# Design review: an antibody Fv against the ribosomal protein RL30 of Hepatospora eriocheir

The most distinctive feature of this site is a tyrosine exposed on a helix, with a second tyrosine right beside it. Around the pair lie histidines, a methionine and a glutamine on one side, and a short basic stretch running into a loop on the other. The target is RL30 from Hepatospora eriocheir. The binder is an antibody Fv, made of a VH and a VL domain. Both the structures and the binding outcomes described here were computed, and none has been tested in the laboratory.

Target sequence: MSNRKKNNEKATFLSQLPLAIKTGKYEMGINKTIKSVINGSCKHLVLASNIQNHHRMQLEYYRKLTDGFKIEYYTGTNNDLSSLLGLKCRTSVVSIIDAGEADLNIEA

Starting design: VH: EVQLVESGGGLVQPGGSLRLSCAASGFEFGMYEMHWVRQAPGKGLEWVASILTRKGTTYYADSVKGRFTISADTSKNTAYLQMNSLRAEDTAVYYCARFEFGFDGFPNFAYWGQGTLVTVSS VL: DIQMTQSPSSLSASVGDRVTITCRASQSIDNDLAWYQQKPGKAPKLLIYSAAFRASGVPSRFSGSRSGTDFTLTISSLQPEDFATYYCQQYDDFIWTFGQGTKVEIK

A model of the two together, with the target as the first chain:
Amino acid sequence: MSNRKKNNEKATFLSQLPLAIKTGKYEMGINKTIKSVINGSCKHLVLASNIQNHHRMQLEYYRKLTDGFKIEYYTGTNNDLSSLLGLKCRTSVVSIIDAGEADLNIEA
Amino acid sequence: EVQLVESGGGLVQPGGSLRLSCAASGFEFGMYEMHWVRQAPGKGLEWVASILTRKGTTYYADSVKGRFTISADTSKNTAYLQMNSLRAEDTAVYYCARFEFGFDGFPNFAYWGQGTLVTVSS
Amino acid sequence: DIQMTQSPSSLSASVGDRVTITCRASQSIDNDLAWYQQKPGKAPKLLIYSAAFRASGVPSRFSGSRSGTDFTLTISSLQPEDFATYYCQQYDDFIWTFGQGTKVEIK
Repeated sequence: MSNRKKNNEKATFLSQLPLAIKTGKYEMGINKTIKSVINGSCKHLVLASNIQNHHRMQLEYYRKLTDGFKIEYYTGTNNDLSSLLGLKCRTSVVSIIDAGEADLNIEA
Repeated sequence: EVQLVESGGGLVQPGGSLRLSCAASGFEFGMYEMHWVRQAPGKGLEWVASILTRKGTTYYADSVKGRFTISADTSKNTAYLQMNSLRAEDTAVYYCARFEFGFDGFPNFAYWGQGTLVTVSS
Repeated sequence: DIQMTQSPSSLSASVGDRVTITCRASQSIDNDLAWYQQKPGKAPKLLIYSAAFRASGVPSRFSGSRSGTDFTLTISSLQPEDFATYYCQQYDDFIWTFGQGTKVEIK
């Protein structure tokens, strides 16, 4: 906590994401994520760097059709994402439905 | 299993109006785009208009801008093409088409039936 | 708008011939290219999507390929039922563009 922290909005988003998982609502895995995007409940979509290309293309297509969610490109792999969020299973994608106490409306 | 059925074609005088319908069945997803494509007798395929579901954004070919209006009623699974100020060069078979991703993440195109013929002549 | 330049406009070939049809996009469209077959009096039938993937039920003699903005439909051994007009189509954006068509005639 000795370092200045107001100069990195990207790091602030990543620091808030675990809080969203703990206090909010989310889905993980491609199938549940697609359902949450289609039904309009997804607000933020986090993609691991090694997501399969056709899944990335499908989700990006949905983003072009609606303004209802934002895509965040996480630089780590599915393993890194699962470790960051304390999840039991590897996942290449996480859908945030309700941020709970987190603030995820931070520009990259 | 996805089917689109066009209707509303017919004979109309230049300057007249006509409304085409595209009734859809067998769809599971609510995120797609609808297109109208036409083909004049003996000619190639010409894209006419599209509409995106959810946003409702529309696009038009230059040849029809200001005269045609595409719309959709997602509750009825139906897209429409309102054609006004019709000209002889609008004579064609009109097809509707839908683009979406299937559940498996791959594109799913469907062209349906016979189309509907629009004839514009005096 | 993205322009699709298709060639040739027509060709004649014999049963068993290898036939190649090309389309060039005026800008990058990634792999968002489809090929259609249309027989007289019928609606177009999808053959190839995403530049190289065959649609369901399409014979393996049909194949698609891409090199940059150049796309190719190949029929490896032409059959009598392949007499038709072929169209390429880009779908990289929400405005579709078709090539002019290639009429394939059987000698």

Numbering runs sequentially along each chain, so antibody positions may differ from standard schemes.

## The site and the starting antibody

The two tyrosines are target Tyr61 and Tyr62. In the starting model, VH Glu33 hydrogen-bonded to Tyr61, while VH Phe99 and Phe101 packed against it. VH Phe106 lay on target His54. On the other side, VH Lys55 formed a salt bridge with target Asp67 and packed on Leu65 and Thr66, and the side chain of VH Arg54 hydrogen-bonded to the backbone of target Ile38. VH Met31 packed on Val37, Tyr62 and Thr66. The light chain contributed Phe94, set against target Lys64 and Leu65.

## CDR-H1 and CDR-H2 across the helix and loop

The first candidate combined two VH changes, E33Y/R54N, and was predicted to destabilize the complex strongly. Glu33 had hydrogen-bonded to target Tyr61, and Arg54 to the backbone of Ile38. The model reached no reliable placement for the new pair, so the replacement contacts are unknown. Losing the negative charge beside Tyr61 may have hurt, but the two changes could not be separated. The parent sequence stayed as it was.

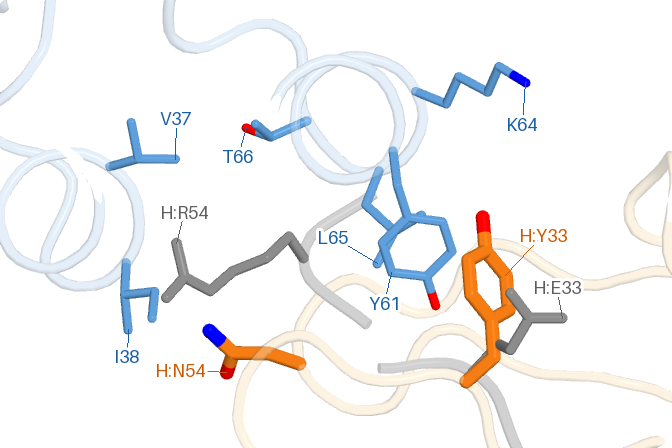
VH E33Y and R54N laid onto the earlier pose, with the old side chains gray, the new ones orange, and target residues including Tyr61 and Ile38 blue. These views use one predicted model apiece and draw its polar contacts as dashes; the description keeps to bonds found in a majority of the models.

Next came VH K55T/F106Q, which ranked far lower than the parent sequence. Lys55 had bridged to target Asp67, and Phe106 had packed on His54. Threonine has no charge to offer Asp67, which is a plausible part of the loss. The binding pose was again unresolved, and the share owed to glutamine at 106 remained open.

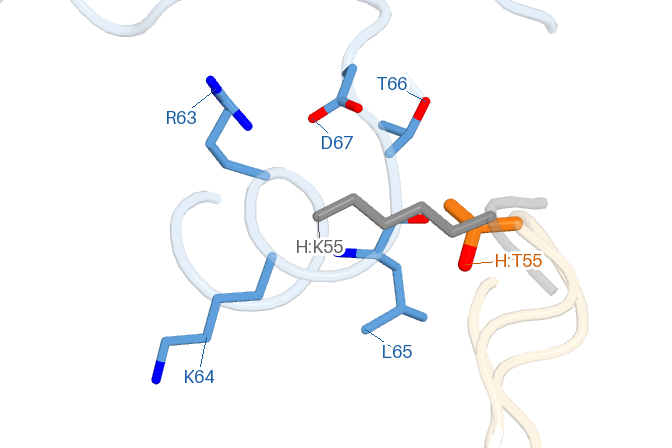
VH K55T laid onto the earlier pose, near target Arg63, Lys64, Leu65, Thr66 and Asp67.

VH R54L was a single change, and it too was predicted to destabilize the complex by a large margin. Arg54 had reached the backbone of target Ile38 with a side-chain hydrogen bond, which leucine cannot form. That may have contributed, but without a dependable pose the contacts did not explain so large a drop. Arg54 was kept.

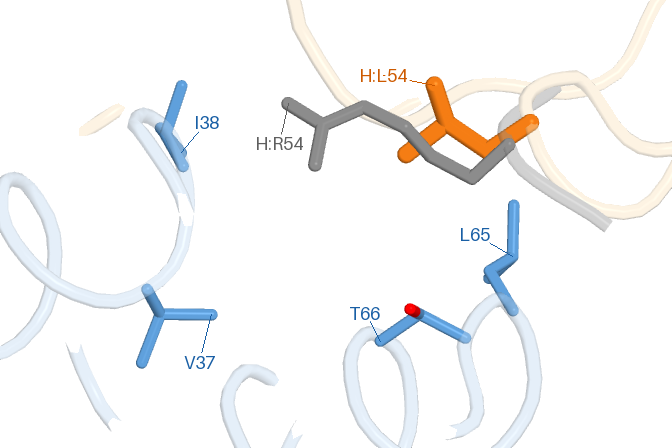
VH R54L beside target Val37, Ile38, Leu65 and Thr66.

## CDR-H3 and Glu33 around Tyr61

VH F101H ranked higher than the parent sequence and replaced it. Phe101 had packed on target Gln58 and Tyr61. His101 still packed on Tyr61, and its backbone now hydrogen-bonded to that residue. Nearby, Phe103 gained packing on Met57 and Tyr61, and Phe106 on Gln58, while Phe99 lost its packing on Tyr61 and Gly102 its backbone hydrogen bond to Gln58. Histidine is smaller than phenylalanine yet still aromatic, which may have let the loop resettle around Tyr61.

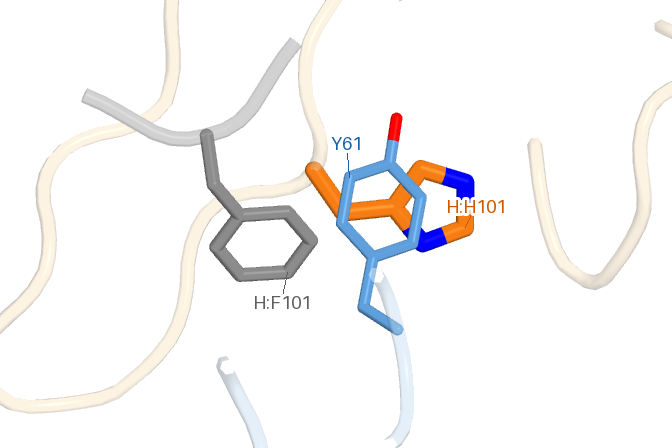
VH F101H, with the old binder laid onto the new pose, at target Tyr61.

With His101 in place, VH Y32V/L52E was predicted to destabilize the complex strongly. Tyr32 had only grazed target Leu65, whereas Leu52 had packed on it. Val32 made no lasting contact, Glu52 merely brushed Lys64 and Leu65, and the backbone hydrogen bond from His101 to Tyr61 disappeared. A charged side chain probably suits greasy Leu65 poorly, though the valine change was not tested apart. Neither change was carried forward.

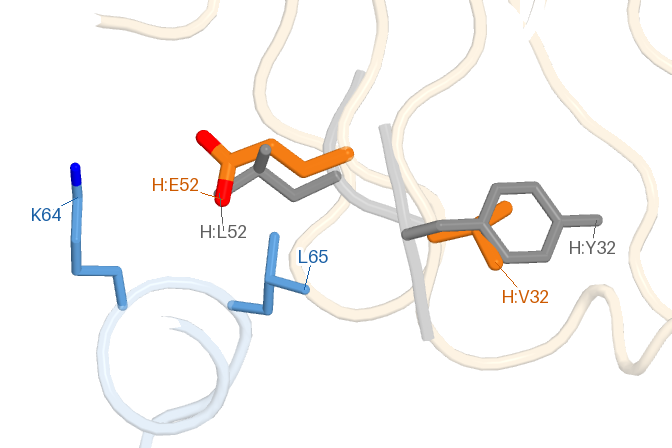
VH L52E and Y32V near target Lys64 and Leu65.

VH E33Y was then tried alone in the improved background, and it ranked far lower than the parent sequence. Glu33 now both hydrogen-bonded to target Tyr61 and packed on it. No trustworthy pose emerged for Tyr33. Its larger, uncharged side chain may not fit where glutamate did. Here the setback belonged to this one change, and Glu33 stayed.

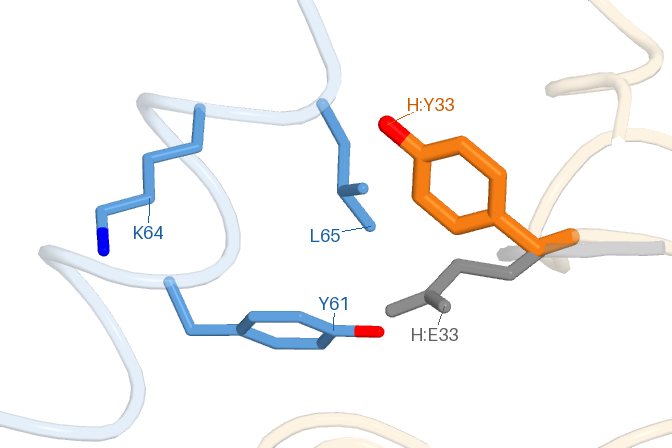
VH E33Y laid onto the earlier pose, near target Tyr61, Lys64 and Leu65.

VH E33M/H101F put a methionine at 33 and restored the original phenylalanine at 101. This candidate was predicted to destabilize the complex by a wide margin. Both parent residues had engaged target Tyr61, Glu33 through a hydrogen bond and packing, His101 through its backbone and packing. Methionine carries no charge and is a poor hydrogen-bonding partner, a possible reason for part of the loss. The new arrangement was not resolved, and the parent sequence did not change.

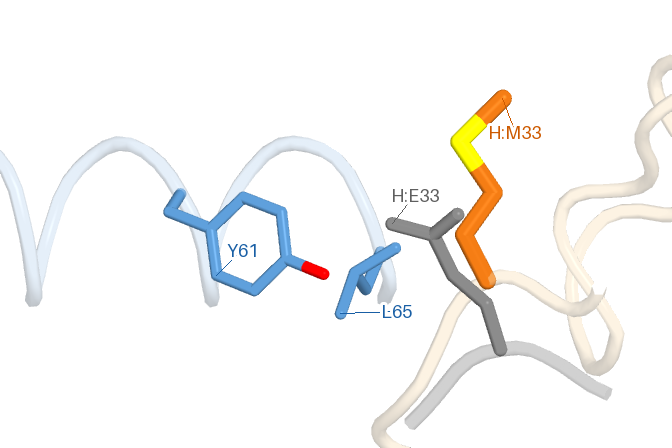
VH E33M near target Tyr61 and Leu65.

## From the Asp67 loop to the middle of CDR-H3

The candidate VH K55Y/D104Q ranked far lower. Lys55 had packed on target Leu65, Thr66 and Asp67 and formed a salt bridge with Asp67, whereas Asp104 had only skimmed His54. Tyrosine could not replace the positive charge facing Asp67, which probably mattered. The model gave no firm position for either new residue, and glutamine's effect could not be isolated. Lys55 and Asp104 both remained.

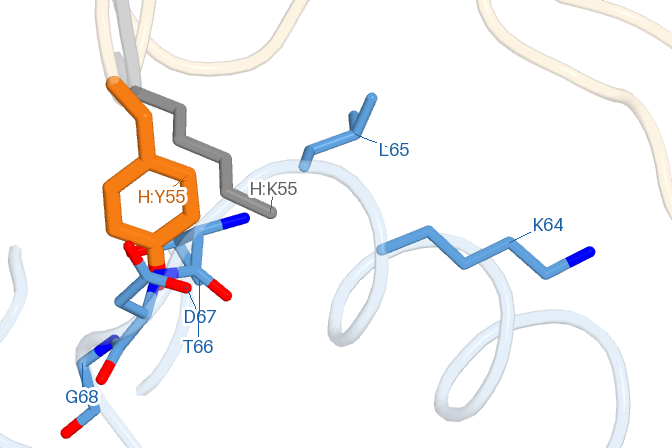
VH K55Y laid onto the earlier pose, near target Lys64, Leu65, Thr66, Asp67 and Gly68.

VH F103L, on its own, was predicted to destabilize the complex, a clear setback but not one of the largest. Phe103 had packed on target Met57, Gln58 and Tyr61, while Leu103 made only slight contact with His54 and Gln58. Met31 also lost its packing on Ile38, and Phe106 its packing on Gln58. Leucine is smaller and has no aromatic ring, so it probably covered this surface less well. Phe103 was retained.

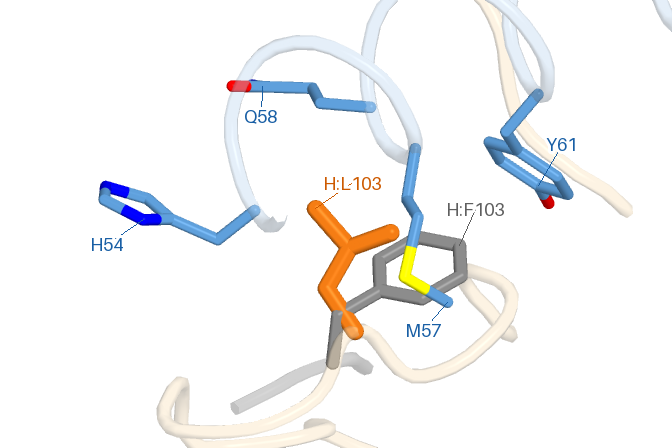
VH F103L near target His54, Met57, Gln58 and Tyr61.

VH K55W/E100L brought another large predicted loss of stability. Lys55 had held its salt bridge to target Asp67, and Glu100 had hydrogen-bonded to Tyr62. Tryptophan and leucine are both uncharged, so neither could stand in for the polar role of the residue it replaced. That is a reasonable inference, but the pose was uncertain and the two effects stayed entangled. The parent sequence was unchanged.

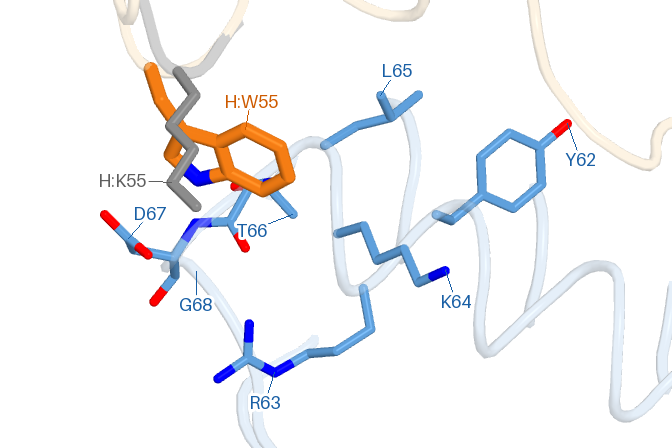
VH K55W laid onto the earlier pose, near target residues from Tyr62 to Gly68.

## The light-chain edge and Tyr62

In the light chain, VL F94H ranked far lower than the parent sequence. Phe94 had packed on target Lys64 and Leu65. Histidine keeps an aromatic ring but is more polar, which may suit Leu65 less well. No dependable pose showed where His94 would sit, so the contacts alone could not settle the cause. Phe94 was kept.

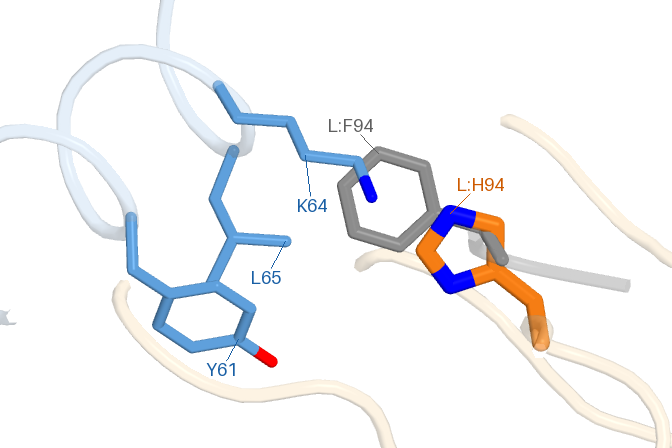
VL F94H near target Tyr61, Lys64 and Leu65.

VH E100P/D104V was likewise predicted to destabilize the complex strongly. Glu100 had hydrogen-bonded to target Tyr62, and Asp104 had lightly touched His54. Proline's side chain cannot form such a hydrogen bond, a likely contributor. Valine also removed a negative charge near His54, and no reliable model separated the two changes. Both acidic residues stayed.

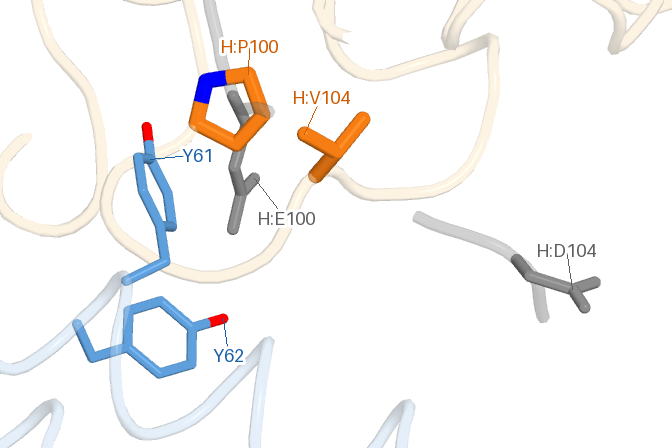
VH D104V and E100P laid onto the earlier pose, near target Tyr61 and Tyr62.

A second change at the light-chain position, VL F94V, also ranked far lower. The packing of Phe94 on target Lys64 and Leu65 vanished, and Val94 found no stable contact of its own. VH Lys55 did gain a hydrogen bond between its backbone and that of Leu65, but this did not offset the predicted loss. Valine is probably too small to cover the same surface. The parent sequence kept its phenylalanine.

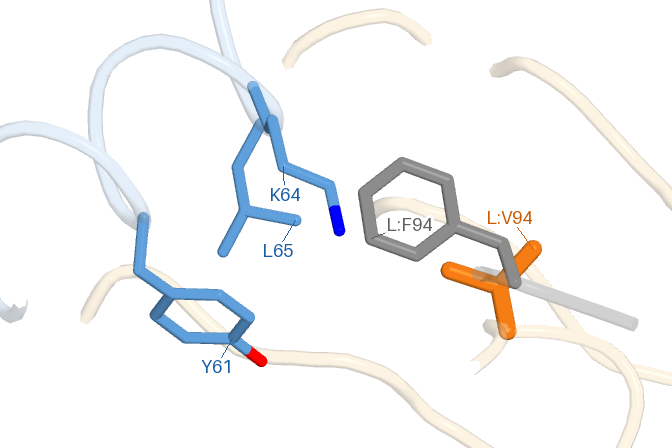
VL F94V near target Tyr61, Lys64 and Leu65.

VH E33D/E100G shortened one acidic side chain and removed another, and the complex was predicted to be far less stable. Glu33 had hydrogen-bonded to and packed on target Tyr61, and Glu100 had hydrogen-bonded to Tyr62. Aspartate keeps the charge but is shorter, so its reach toward Tyr61 may have been insufficient. With glycine introduced at the same time and the pose unresolved, that remained a suggestion. Neither change was adopted.

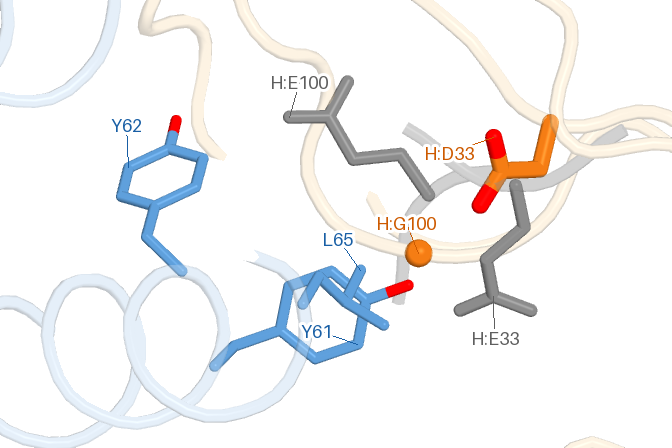
VH E33D and E100G near target Tyr61, Tyr62 and Leu65.

## CDR-H3 along the His54 to Gln58 stretch

VH H101I/F106G ranked far below the parent sequence. His101 had packed on target Tyr61 and hydrogen-bonded to it through its backbone, while Phe106 had packed on Gln58. Glycine has no side chain with which to cover the helix, one likely cost. Isoleucine also removed the aromatic ring at 101, and the lack of a settled pose left the two contributions mixed. His101 and Phe106 were kept.

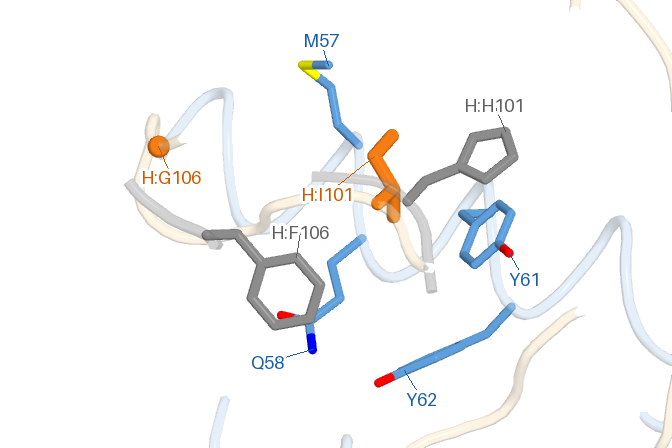
VH H101I and F106G near target Met57, Gln58, Tyr61 and Tyr62.

VH R54P/F106Y was predicted to stabilize the complex, and both changes passed into the parent sequence. The hydrogen bond from Arg54 to the backbone of target Ile38 was lost, and Pro54 packed on Thr66 instead. Phe106 had packed on Gln58, whereas Tyr106 packed on Ile34, His54 and His55 and hydrogen-bonded to His55. Tyrosine keeps the aromatic ring and adds a polar hydroxyl, which fits this mixed surface.

Elsewhere, the Lys55 backbone paired with that of Leu65, the Phe103 backbone hydrogen-bonded to Gln58, and VL Phe94 packed on Tyr61, while Met31 lost Ile38. The two changes were never separated, so neither can claim the gain. The result did show that the Arg54 hydrogen bond was not indispensable, so its loss alone cannot account for the failure of leucine there.

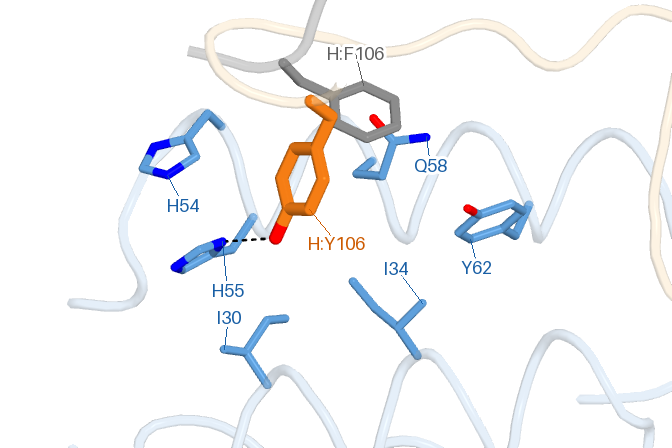
VH F106Y near target Ile30, Ile34, His54, His55, Gln58 and Tyr62.

## The two ends of the heavy-chain footprint

Against this new parent, VH K55F/D104L was predicted to destabilize the complex strongly. Lys55 had bridged to target Asp67, packed on Leu65, Thr66 and Asp67, and paired backbone to backbone with Leu65, despite the like charge of Arg63 nearby. Asp104 had packed on His54. Phenylalanine could offer bulk but no charge for Asp67, a probable weakness. The pose was unclear, leucine's part was not isolated, and the parent residues remained.

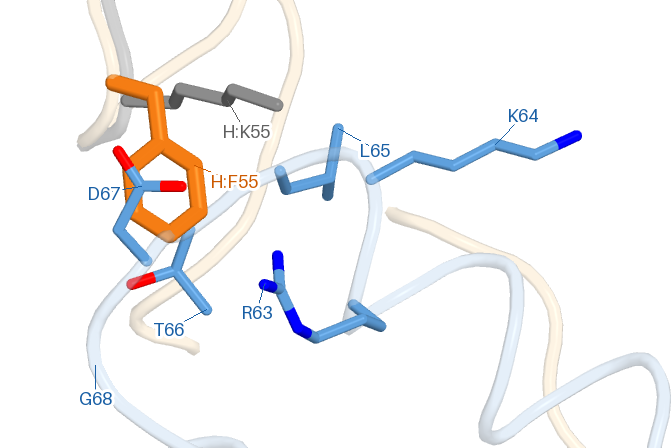
VH K55F laid onto the earlier pose, near target residues from Arg63 to Gly68.

VH G30F/M31S ranked far lower as well. Gly30 had just touched target Ile38, while Met31 had packed on Val37, Tyr62, Leu65 and Thr66. Serine is smaller and more polar, so it probably filled that greasy surface poorly. Phe30 added bulk at the same time, and no convincing placement distinguished the two effects. The parent sequence stood.

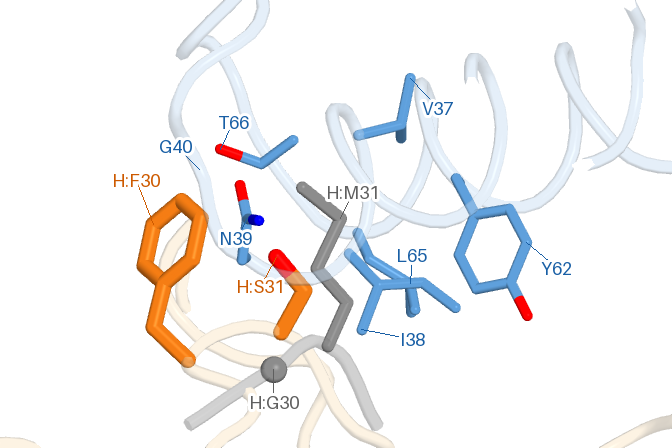
VH M31S and G30F near target Val37, Ile38, Asn39, Gly40, Tyr62, Leu65 and Thr66.

## The final design

The overall best was the parent sequence carrying VH R54P, F101H and F106Y, with VL unchanged. It ranked far higher than the starting design, though its modeled interface earned only moderate confidence.

Final design: VH: EVQLVESGGGLVQPGGSLRLSCAASGFEFGMYEMHWVRQAPGKGLEWVASILTPKGTTYYADSVKGRFTISADTSKNTAYLQMNSLRAEDTAVYYCARFEHGFDGYPNFAYWGQGTLVTVSS VL: DIQMTQSPSSLSASVGDRVTITCRASQSIDNDLAWYQQKPGKAPKLLIYSAAFRASGVPSRFSGSRSGTDFTLTISSLQPEDFATYYCQQYDDFIWTFGQGTKVEIK

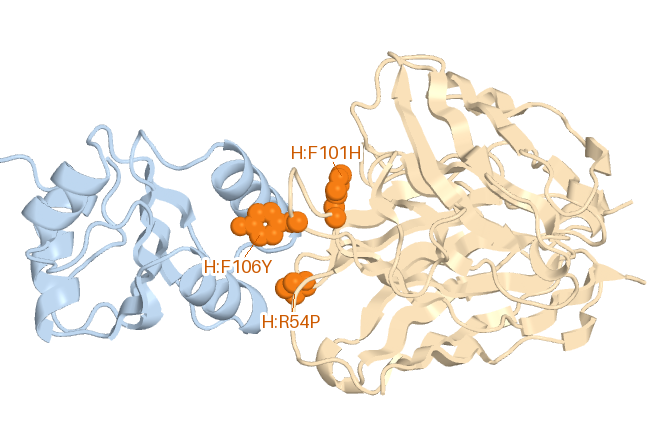
The whole final complex, with the target pale blue, the binder pale orange, and the side chains that differ from the start shown as orange spheres.

## What this target wants from a binder

The predictions favor a glutamate at VH 33, facing target Tyr61. Tyrosine failed there on its own, and methionine and aspartate failed in combinations, so both the charge and the length of glutamate seem worth keeping. At VH 101, histidine was preferred over phenylalanine in a direct comparison. Isoleucine did poorly there, but only alongside another change.

The helix from His54 to Tyr61 appears to want aromatic cover. Phenylalanine at VH 103 was favored over leucine in isolation. At VH 106, tyrosine belonged to the better design, while glutamine and glycine appeared only in poor pairs. Phenylalanine at VL 94 is the clearest light-chain requirement, since histidine and valine each failed alone.

At VH 55, lysine is the prudent choice opposite Asp67. Threonine, tyrosine, tryptophan and phenylalanine all came with large losses, although always with a partner change. Greasy side chains at VH 31 and 52, and the acids at VH 100 and 104, also look worth preserving, with the same reservation. At VH 54, proline was tolerated beside Tyr106 and leucine was not in the earlier background, so that position is best judged in context.

What the predictions advise against is taking charge away from the positions facing Tyr61 and Asp67, placing charge against Leu65, or trimming the aromatic residues that cover the helix.